# Fitting two helices to a DUF4304 protein

An arginine rises from a strand in the middle of this binding site, offering both a positive charge and a long stem for other side chains to lean on. It belongs to our target, a DUF4304 domain-containing protein from Bacillaceae. The binder is a 70-residue minibinder with two helices.

Target sequence: MLLKGVFMDIKEFKKFVDEVLLANGMKKRRSNYYFDNEDIISVLGLQKTSYTNGYYLNLSYVIKDLNTKEISNYTNGNIRLSFKFKYNRKLTDLIEIHNVEKELLIEQFDKNINKYILSIKSISDLQKLLKKEPELLFHTTLETKKFLDID

Starting binder: SNLSEEEIEAIKKELNKQQDILRALDNELPEKWKEYKKEPTEEAKAILKELEVLIDETVAKIAAIQDILN

A model of the two together, with the target as the first chain:
């Protein structure tokens, strides 16, 4: 209730993102956040748009068995996606800081973190996700599709 | 390496540009795939292949830029 009608500036937003991700067990290295688990490393990063105070939360899944080299950023994983937010009656991957209340961001970050990070630890979890959200296959490498036995 | 603050800022602007390009390509790919499924011409197939190449190239550029900034 006390958070209703509260909007964050850029510094507050970046601090909120940092605090929420670290509180959920991610580890920060430079500008990226890592959730290292069983078979999968989730790598999440904040991307500012070129022209507005708009931001994306970009995520790569790194399958440990496919990657003998260190993955250093959220762009070059085996599967790429962005967090999705529902506000203004629309589903979007863009966070326009001026248009979203902090209370809503707290709720939406919790949903995305649970769905795409905390719930994704094993190859089986990835297979279930791709079956449920087949549009992610557009951003999945061919090598990864073969590894996961997915057409 | 020994990059000036001016060089770092220019690199960050290029990163933002490439990330915007990647997002546009990522949004275009499903639409072109729908068009190909509806009418699977050789022309539509070539468009899909070009998009996939552009996406791969843009991902490589972004990853390289991010490595420089790390």
């Amino acid at each position: 209730m006390l958070l209703k009608g509260v909007f964050m500036d850029i510094k507050e937003f970046k601090k909120f993102v940092d605090e929420v991700l670290l509180a959920n067990g991610m580890k920060k290295r430079r500008s990226n956040y890592y959730f290292d688990n069983e078979d999968i490393i989730s790598v999440l990063g904040l991307q500012k748009t070129s022209y507005t105070n708009g931001y994306y939360l970009n995520l790569s899944y790194v399958i440990k068995d496919l990657n003998t080299k260190e993955i250093s950023n959220y762009t070059n994983g085996n599967i790429r996606l962005s967090f999705k937010f529902k506000y203004n009656r629309k589903l979007t991957d863009l966070i326009e800081i001026h248009n979203v209340e902090k209370e809503l961001l707290i709720e939406q970050f919790d949903k995305n973190i649970n769905k795409y990070i905390l719930s994704i630890k094993s190859i089986s979890d990835l297979q279930k996700l791709l079956k449920k959200e087949p549009e992610l296959l557009f951003h999945t490498t061919l090598e990864t599709k073969k590894f996961l036995d997915i057409d | 390496s020994n990059l000036s603050e001016e060089e770092i800022e220019a690199i960050k602007k290029e990163l933002n540009k490439q990330q915007d390009i990647l997002r546009a390509l990522d949004n275009e790919l499903p639409e072109k795939w729908k068009e190909y499924k509806k009418e699977p011409t050789e022309e539509a197939k070539a468009i899909l292949k070009e998009l996939e190449v552009l996406i791969d190239e843009t991902v490589a550029k972004i990853a390289a830029i991010q490595d420089i900034l790390n």

All structures and outcomes here are computed, and nobody has measured binding. Each step mutates the running best and is compared with it.

## The first helix and its neighbours

Q: Step 1 puts N16Q and L22W into the binder's first helix. What happens?

A: The variant is predicted to bind more weakly. Binder N16 only grazes target K48 and S50, while binder L22 leans on that central arginine, R80. Tryptophan may be too bulky there, but the variant has no reliable placement, so its contacts are unknown.

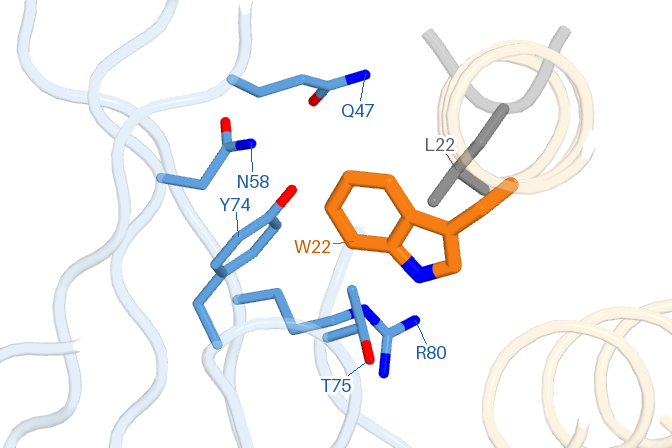
L22W near target Q47, T75 and R80, with the old side chain gray, the new one orange and target residues blue. Each close-up shows one of several predicted models, with close polar atoms joined by dashes; the discussion ignores those that don't recur across predictions.

Q: What do R23Y and L29M do in step 2?

A: They are expected to reduce affinity sharply. Binder R23 hydrogen-bonds to target Q47 and N58, rests on Y56 and forms a salt bridge with D93. Tyrosine cannot supply that charge, a likely reason the model finds no convincing fit. Binder L29, which touches target F138, changes too, so neither mutation is isolated.

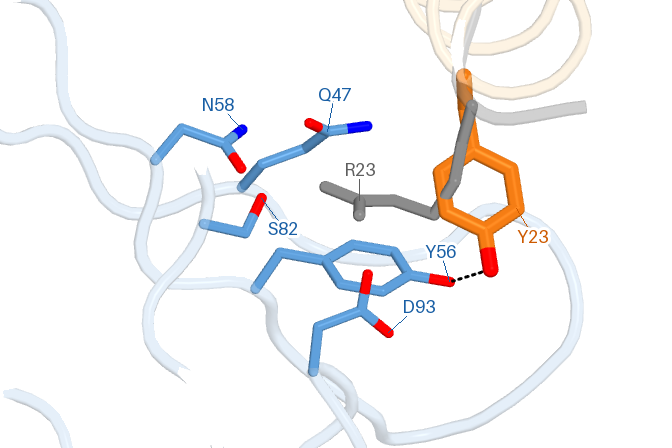
R23Y beside target Q47, Y56, N58 and D93.

Q: Step 3 pairs D20L in the first helix with A63T in the second. How does it fare?

A: The pair is predicted to be highly damaging. Leucine cannot make binder D20's hydrogen bond to target S50, and threonine adds a branch where binder A63 meets target N76. Either could explain why no clear binding arrangement emerges.

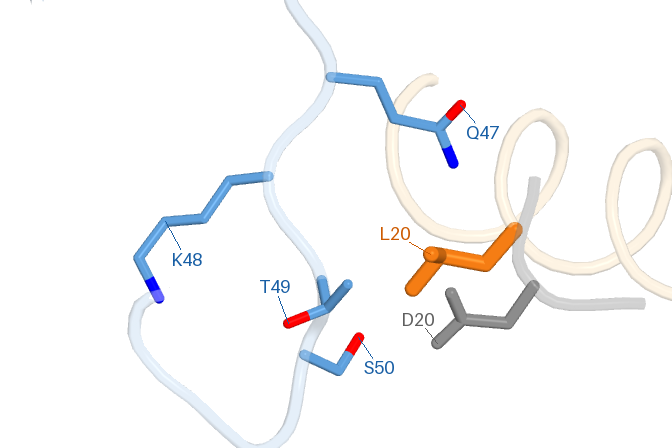
D20L beside target Q47, K48, T49 and S50.

Q: And R23Y with W33I, in step 4?

A: The modelled interface deteriorates badly, leaving no trustworthy placement. Binder W33 lays a broad ring against target F138, which isoleucine would cover less well. Since R23Y appears here and in step 2, losing the arginine is the common suspect.

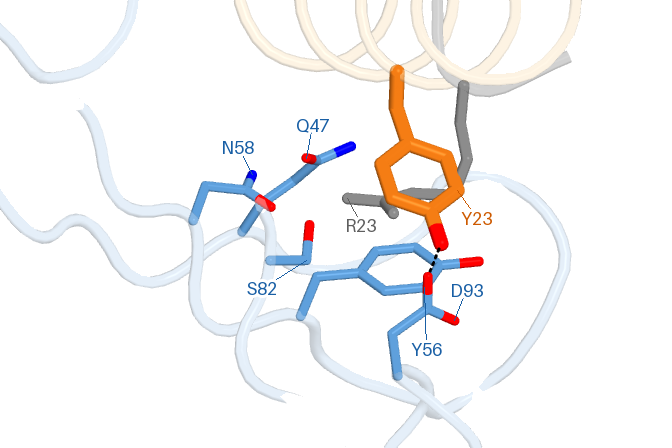
R23Y with target Y56, N58, S82 and D93.

Q: Step 5 tries the acidic pair N16D and L22D. What is the effect?

A: It is predicted to be harmful, and the binder's position becomes uncertain. Aspartate might seem a natural partner for target R80, but it gives up binder L22's nonpolar contact. Together with step 1, this suggests that a medium-sized hydrophobic side chain suits position 22, although position 16 changes both times.

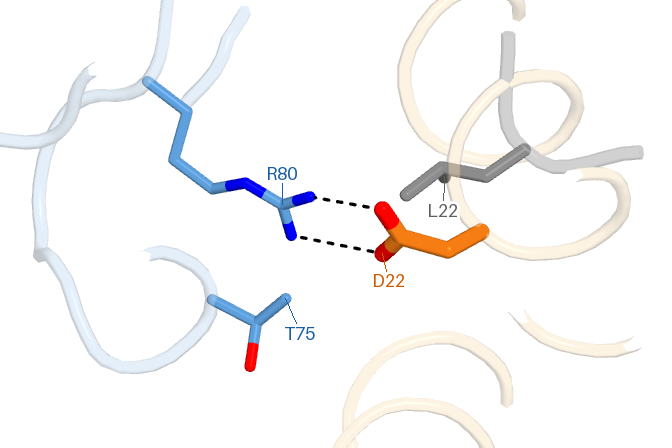
L22D next to target T75 and R80.

## The end of the second helix

Q: Step 6 brings A63N, Q66D and N70H to the binder's C-terminal end. What follows?

A: This design is predicted to bind far more tightly, and it becomes the running best. Where alanine simply touched target N76, binder N63 hydrogen-bonds to both N73 and N76. Binder D66 trades glutamine's hydrogen bonds to target N73 and T75 for a salt bridge with target R30. Binder H70 keeps its predecessor's contact with that arginine and adds a hydrogen bond to target S31.

Better polar pairing probably helps, but the whole binder also shifts. Its D20 gains a hydrogen bond to target Q47 as its R23 loses one, and its L22 reaches target T75. No single mutation can take the credit.

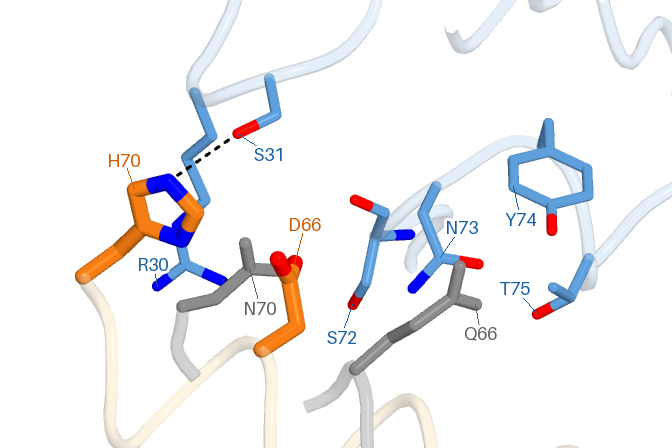
Q66D and N70H near target R30, S31, N73 and T75.

## Around the target's H139 loop

Q: How do the first-helix mutations L29Y and P30A fare in step 7?

A: They are expected to enhance affinity, and both are carried forward. Binder L29 was touching target H139, whereas Y29 lies along T140 and T141 and hydrogen-bonds to the backbone of L142. Binder A30 makes less contact than proline did with target F138 and H139, and binder W33 loses a hydrogen bond to the target T140 backbone. Alanine does suit helices better than proline, which may contribute.

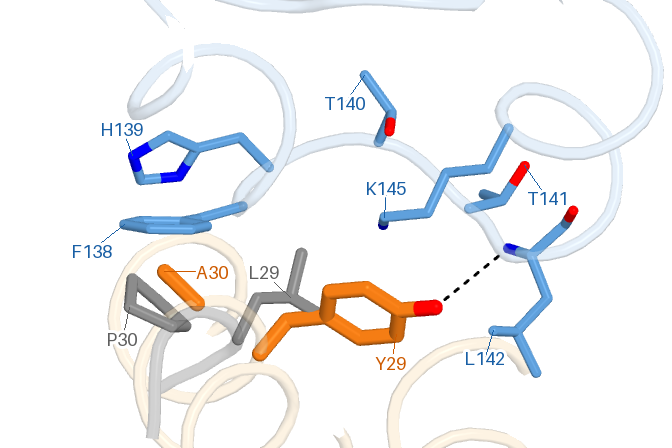
L29Y and P30A along target F138, H139, T140, T141 and L142.

## Polar contacts along both helices

Q: What comes of Q19E, I55Y and N63D in step 8?

A: The trio is predicted to be severely damaging, with no dependable fit. Binder Q19 was hydrogen-bonding to target Y74, and binder N63 to target N73 and N76. Turning these amides into acids removes their donor groups and adds charge. Tyrosine may also crowd target R80, which binder I55 only brushed.

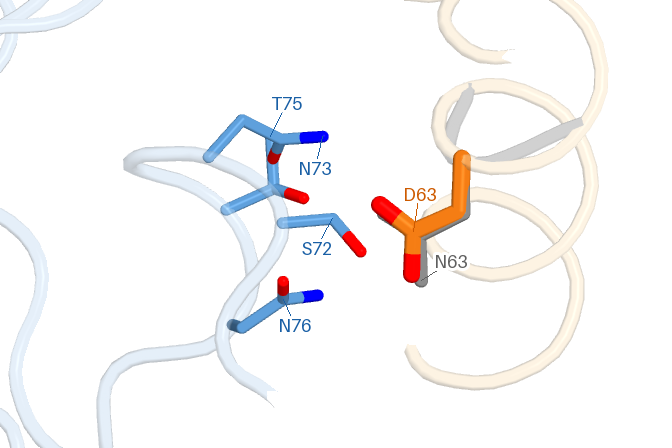
N63D, laid onto the earlier design's pose, near target S72, N73, T75 and N76.

Q: Step 9 introduces glutamates through D26E, L48E and D67E. What is the result?

A: The variant is predicted to bind more weakly. Binder E26 and E67 preserve the salt bridges to target R80 and R30, respectively. However, binder E48 gives up leucine's contact with target L142, binder L22 leaves target T75 and R80, and binder R23 loses a hydrogen bond to target S82. These losses seem to outweigh new contacts with target T49 and N73.

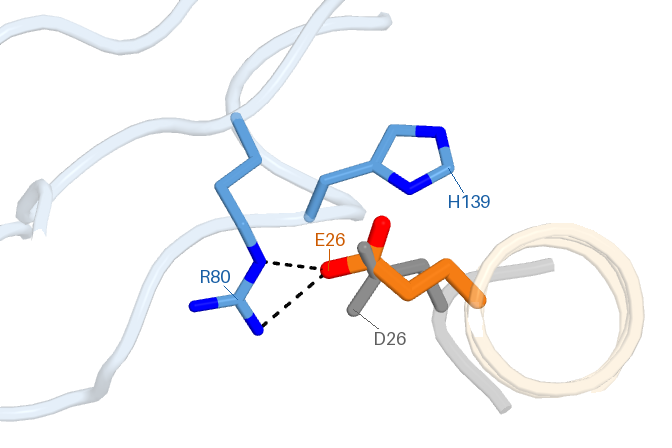
D26E beside target R80 and H139.

## The patch around target F138 and L142

Q: What about Y29L and K49V in step 10?

A: They are predicted to be tolerated, with little change, and the running best stays. Binder L29 only skims target F138 and T140 and lacks tyrosine's hydrogen bond. Binder V49 loses lysine's faint touch on target L142. The contacts do not explain why this costs so little, but the result hints that P30A mattered in step 7.

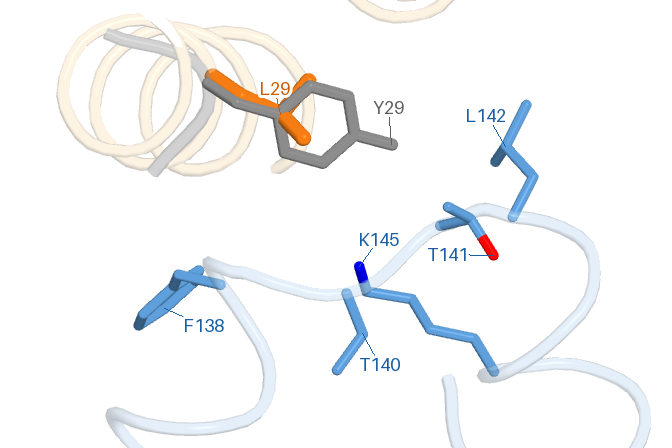
Y29L near target F138, T140, T141 and L142.

Q: Step 11 makes K37Y and K45Y, one on each helix. How does the design respond?

A: The modelled interface improves, giving a new running best. Binder K37 hardly reached target D151, while Y37 settles against F138. Binder Y45 keeps lysine's contact with target L142. Aromatic rings plausibly suit these hydrophobic partners better than charged side chains do, even though binder Y29 loses its contacts with target T140 and the L142 backbone.

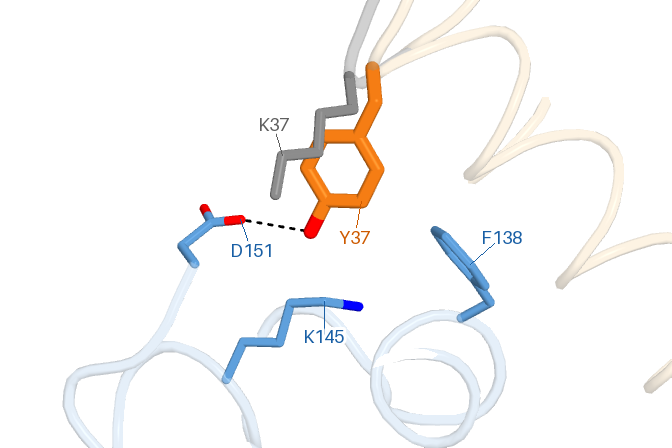
K37Y near target F138, K145 and D151.

## Across the binding face

Q: What do N16E and E57Q do in step 12?

A: Predicted affinity is essentially unchanged, so neither is kept. Binder E16 sits more firmly against target K48 and S50 than asparagine did, while binder position 57 has no lasting target contact either way. This tolerance at position 16 points further toward L22 as the sensitive residue in steps 1 and 5.

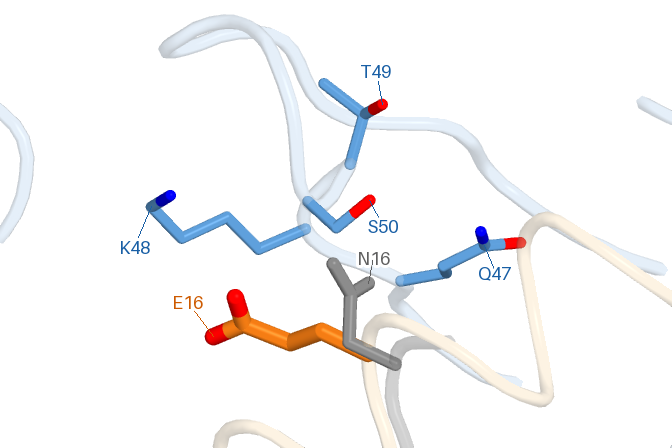
N16E beside target Q47, K48, T49 and S50.

Q: Step 13 tests two histidines, Y37H and N63H. Where does that leave the design?

A: The pair is predicted to be harmless but no better, and is not carried forward. Binder H37 gives up tyrosine's contact with target F138. Binder H63 retains the hydrogen bonds to target N73 and N76, adds another to T75 and touches S72, while binder Y29 regains its lost contacts. Gains and losses may cancel.

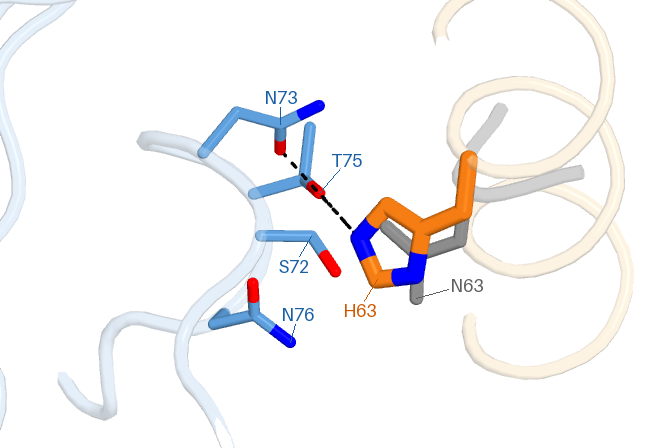
N63H among target S72, N73, T75 and N76.

Q: How does Y29L fare alongside A30R in step 14?

A: The modelled interface deteriorates drastically, and the binder cannot be placed with confidence. Binder Y29 was touching target T141, and binder A30 had tucked against target F138 and H139. Because Y29L was tolerated in step 10, the likelier cause is a long, charged arginine in alanine's small space.

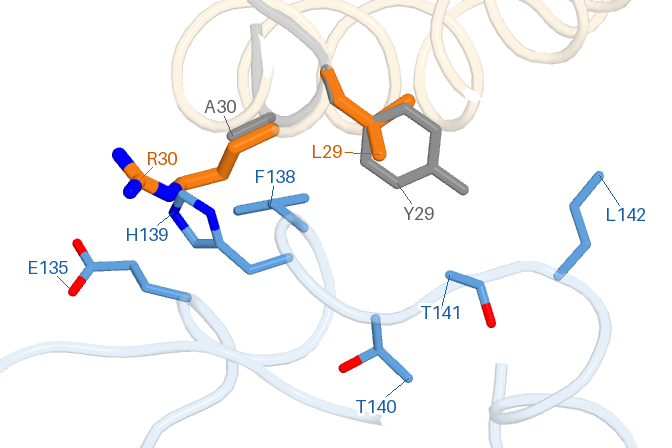
A30R and Y29L, laid onto the earlier design's pose, near target F138, H139 and T141.

Q: Step 15 combines R23E and D26S in the first helix. What happens?

A: A large drop in affinity is expected. Glutamate reverses the charge facing target D93 and cannot reproduce binder R23's hydrogen bonds to target N58 and S82. Serine cannot form binder D26's salt bridge with target R80. No credible complex emerges, probably because both charge pairs are gone.

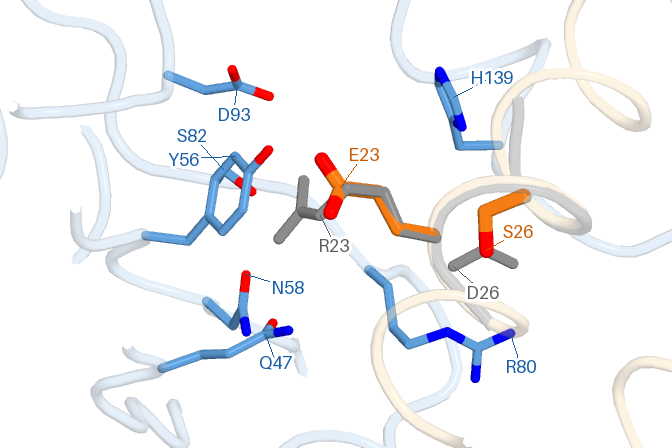
R23E and D26S, laid onto the earlier design's pose, near target N58, R80, S82 and D93.

Q: What is the effect of K34L and I62D in step 16?

A: They are predicted to be advantageous, and both join the running best. Binder L34 keeps lysine's contact with target F138, now with a fully nonpolar side chain. Binder D62 exchanges isoleucine's contact with target T75 for a hydrogen bond to N73. Elsewhere, binder N16 gains hydrogen bonds to target Q47 and K48, while binder Y37 leaves target F138. Either mutation could account for the gain.

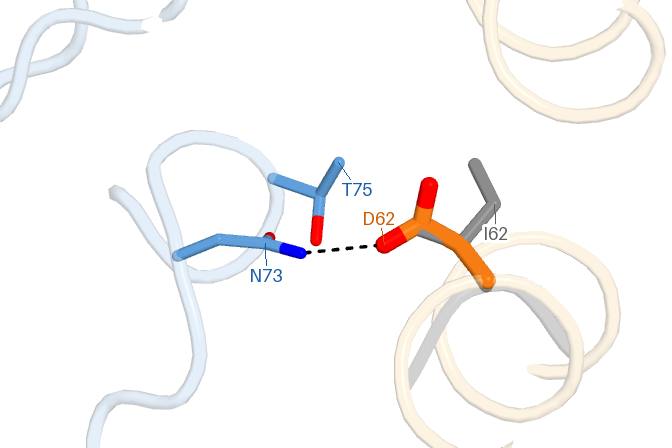
I62D next to target N73 and T75.

## The whole interface

The best design overall comes from step 16 and carries L29Y, P30A, K34L, K37Y, K45Y, I62D, A63N, Q66D and N70H. Its modelled interface is confident, and it is predicted to bind far more tightly than the starting binder.

Final binder: SNLSEEEIEAIKKELNKQQDILRALDNEYAEKWLEYYKEPTEEAYAILKELEVLIDETVAKDNAIDDILH

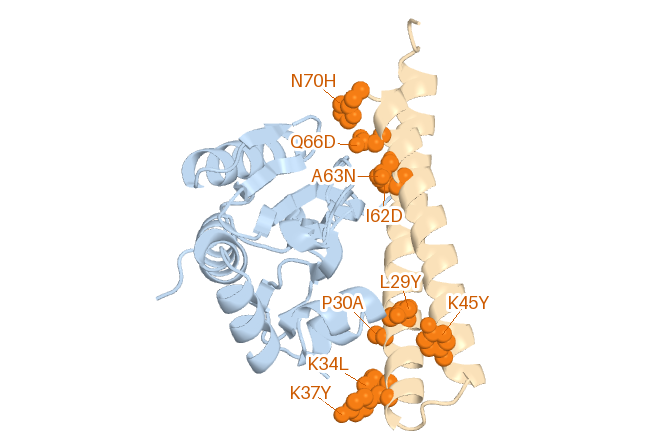
The final complex, with the target pale blue, the binder pale orange and side chains that differ from the start as orange spheres.

## What this target wants

At the centre, the predictions favor binder R23 facing target D93, an acid at binder position 26 facing target R80, and binder L22 against target T75 and R80. Binder Q19 and D20 support these near target Q47.

Around target F138 and L142, they favor nonpolar or aromatic side chains: binder W33, L34, Y45 and L48, with a small alanine at 30. Binder position 29 can take tyrosine or leucine.

At the other end, they favor polar partners: binder D62 and asparagine or histidine at 63 near target N73, acids at binder 66 and 67 for target R30, and binder H70 for target S31.

The predictions argue against replacing binder R23 or D20, putting tryptophan or aspartate at 22, arginine at 30, or acids at 19, 48 and 63. Each of these warnings comes from mutations made in combination, so each remains an inference.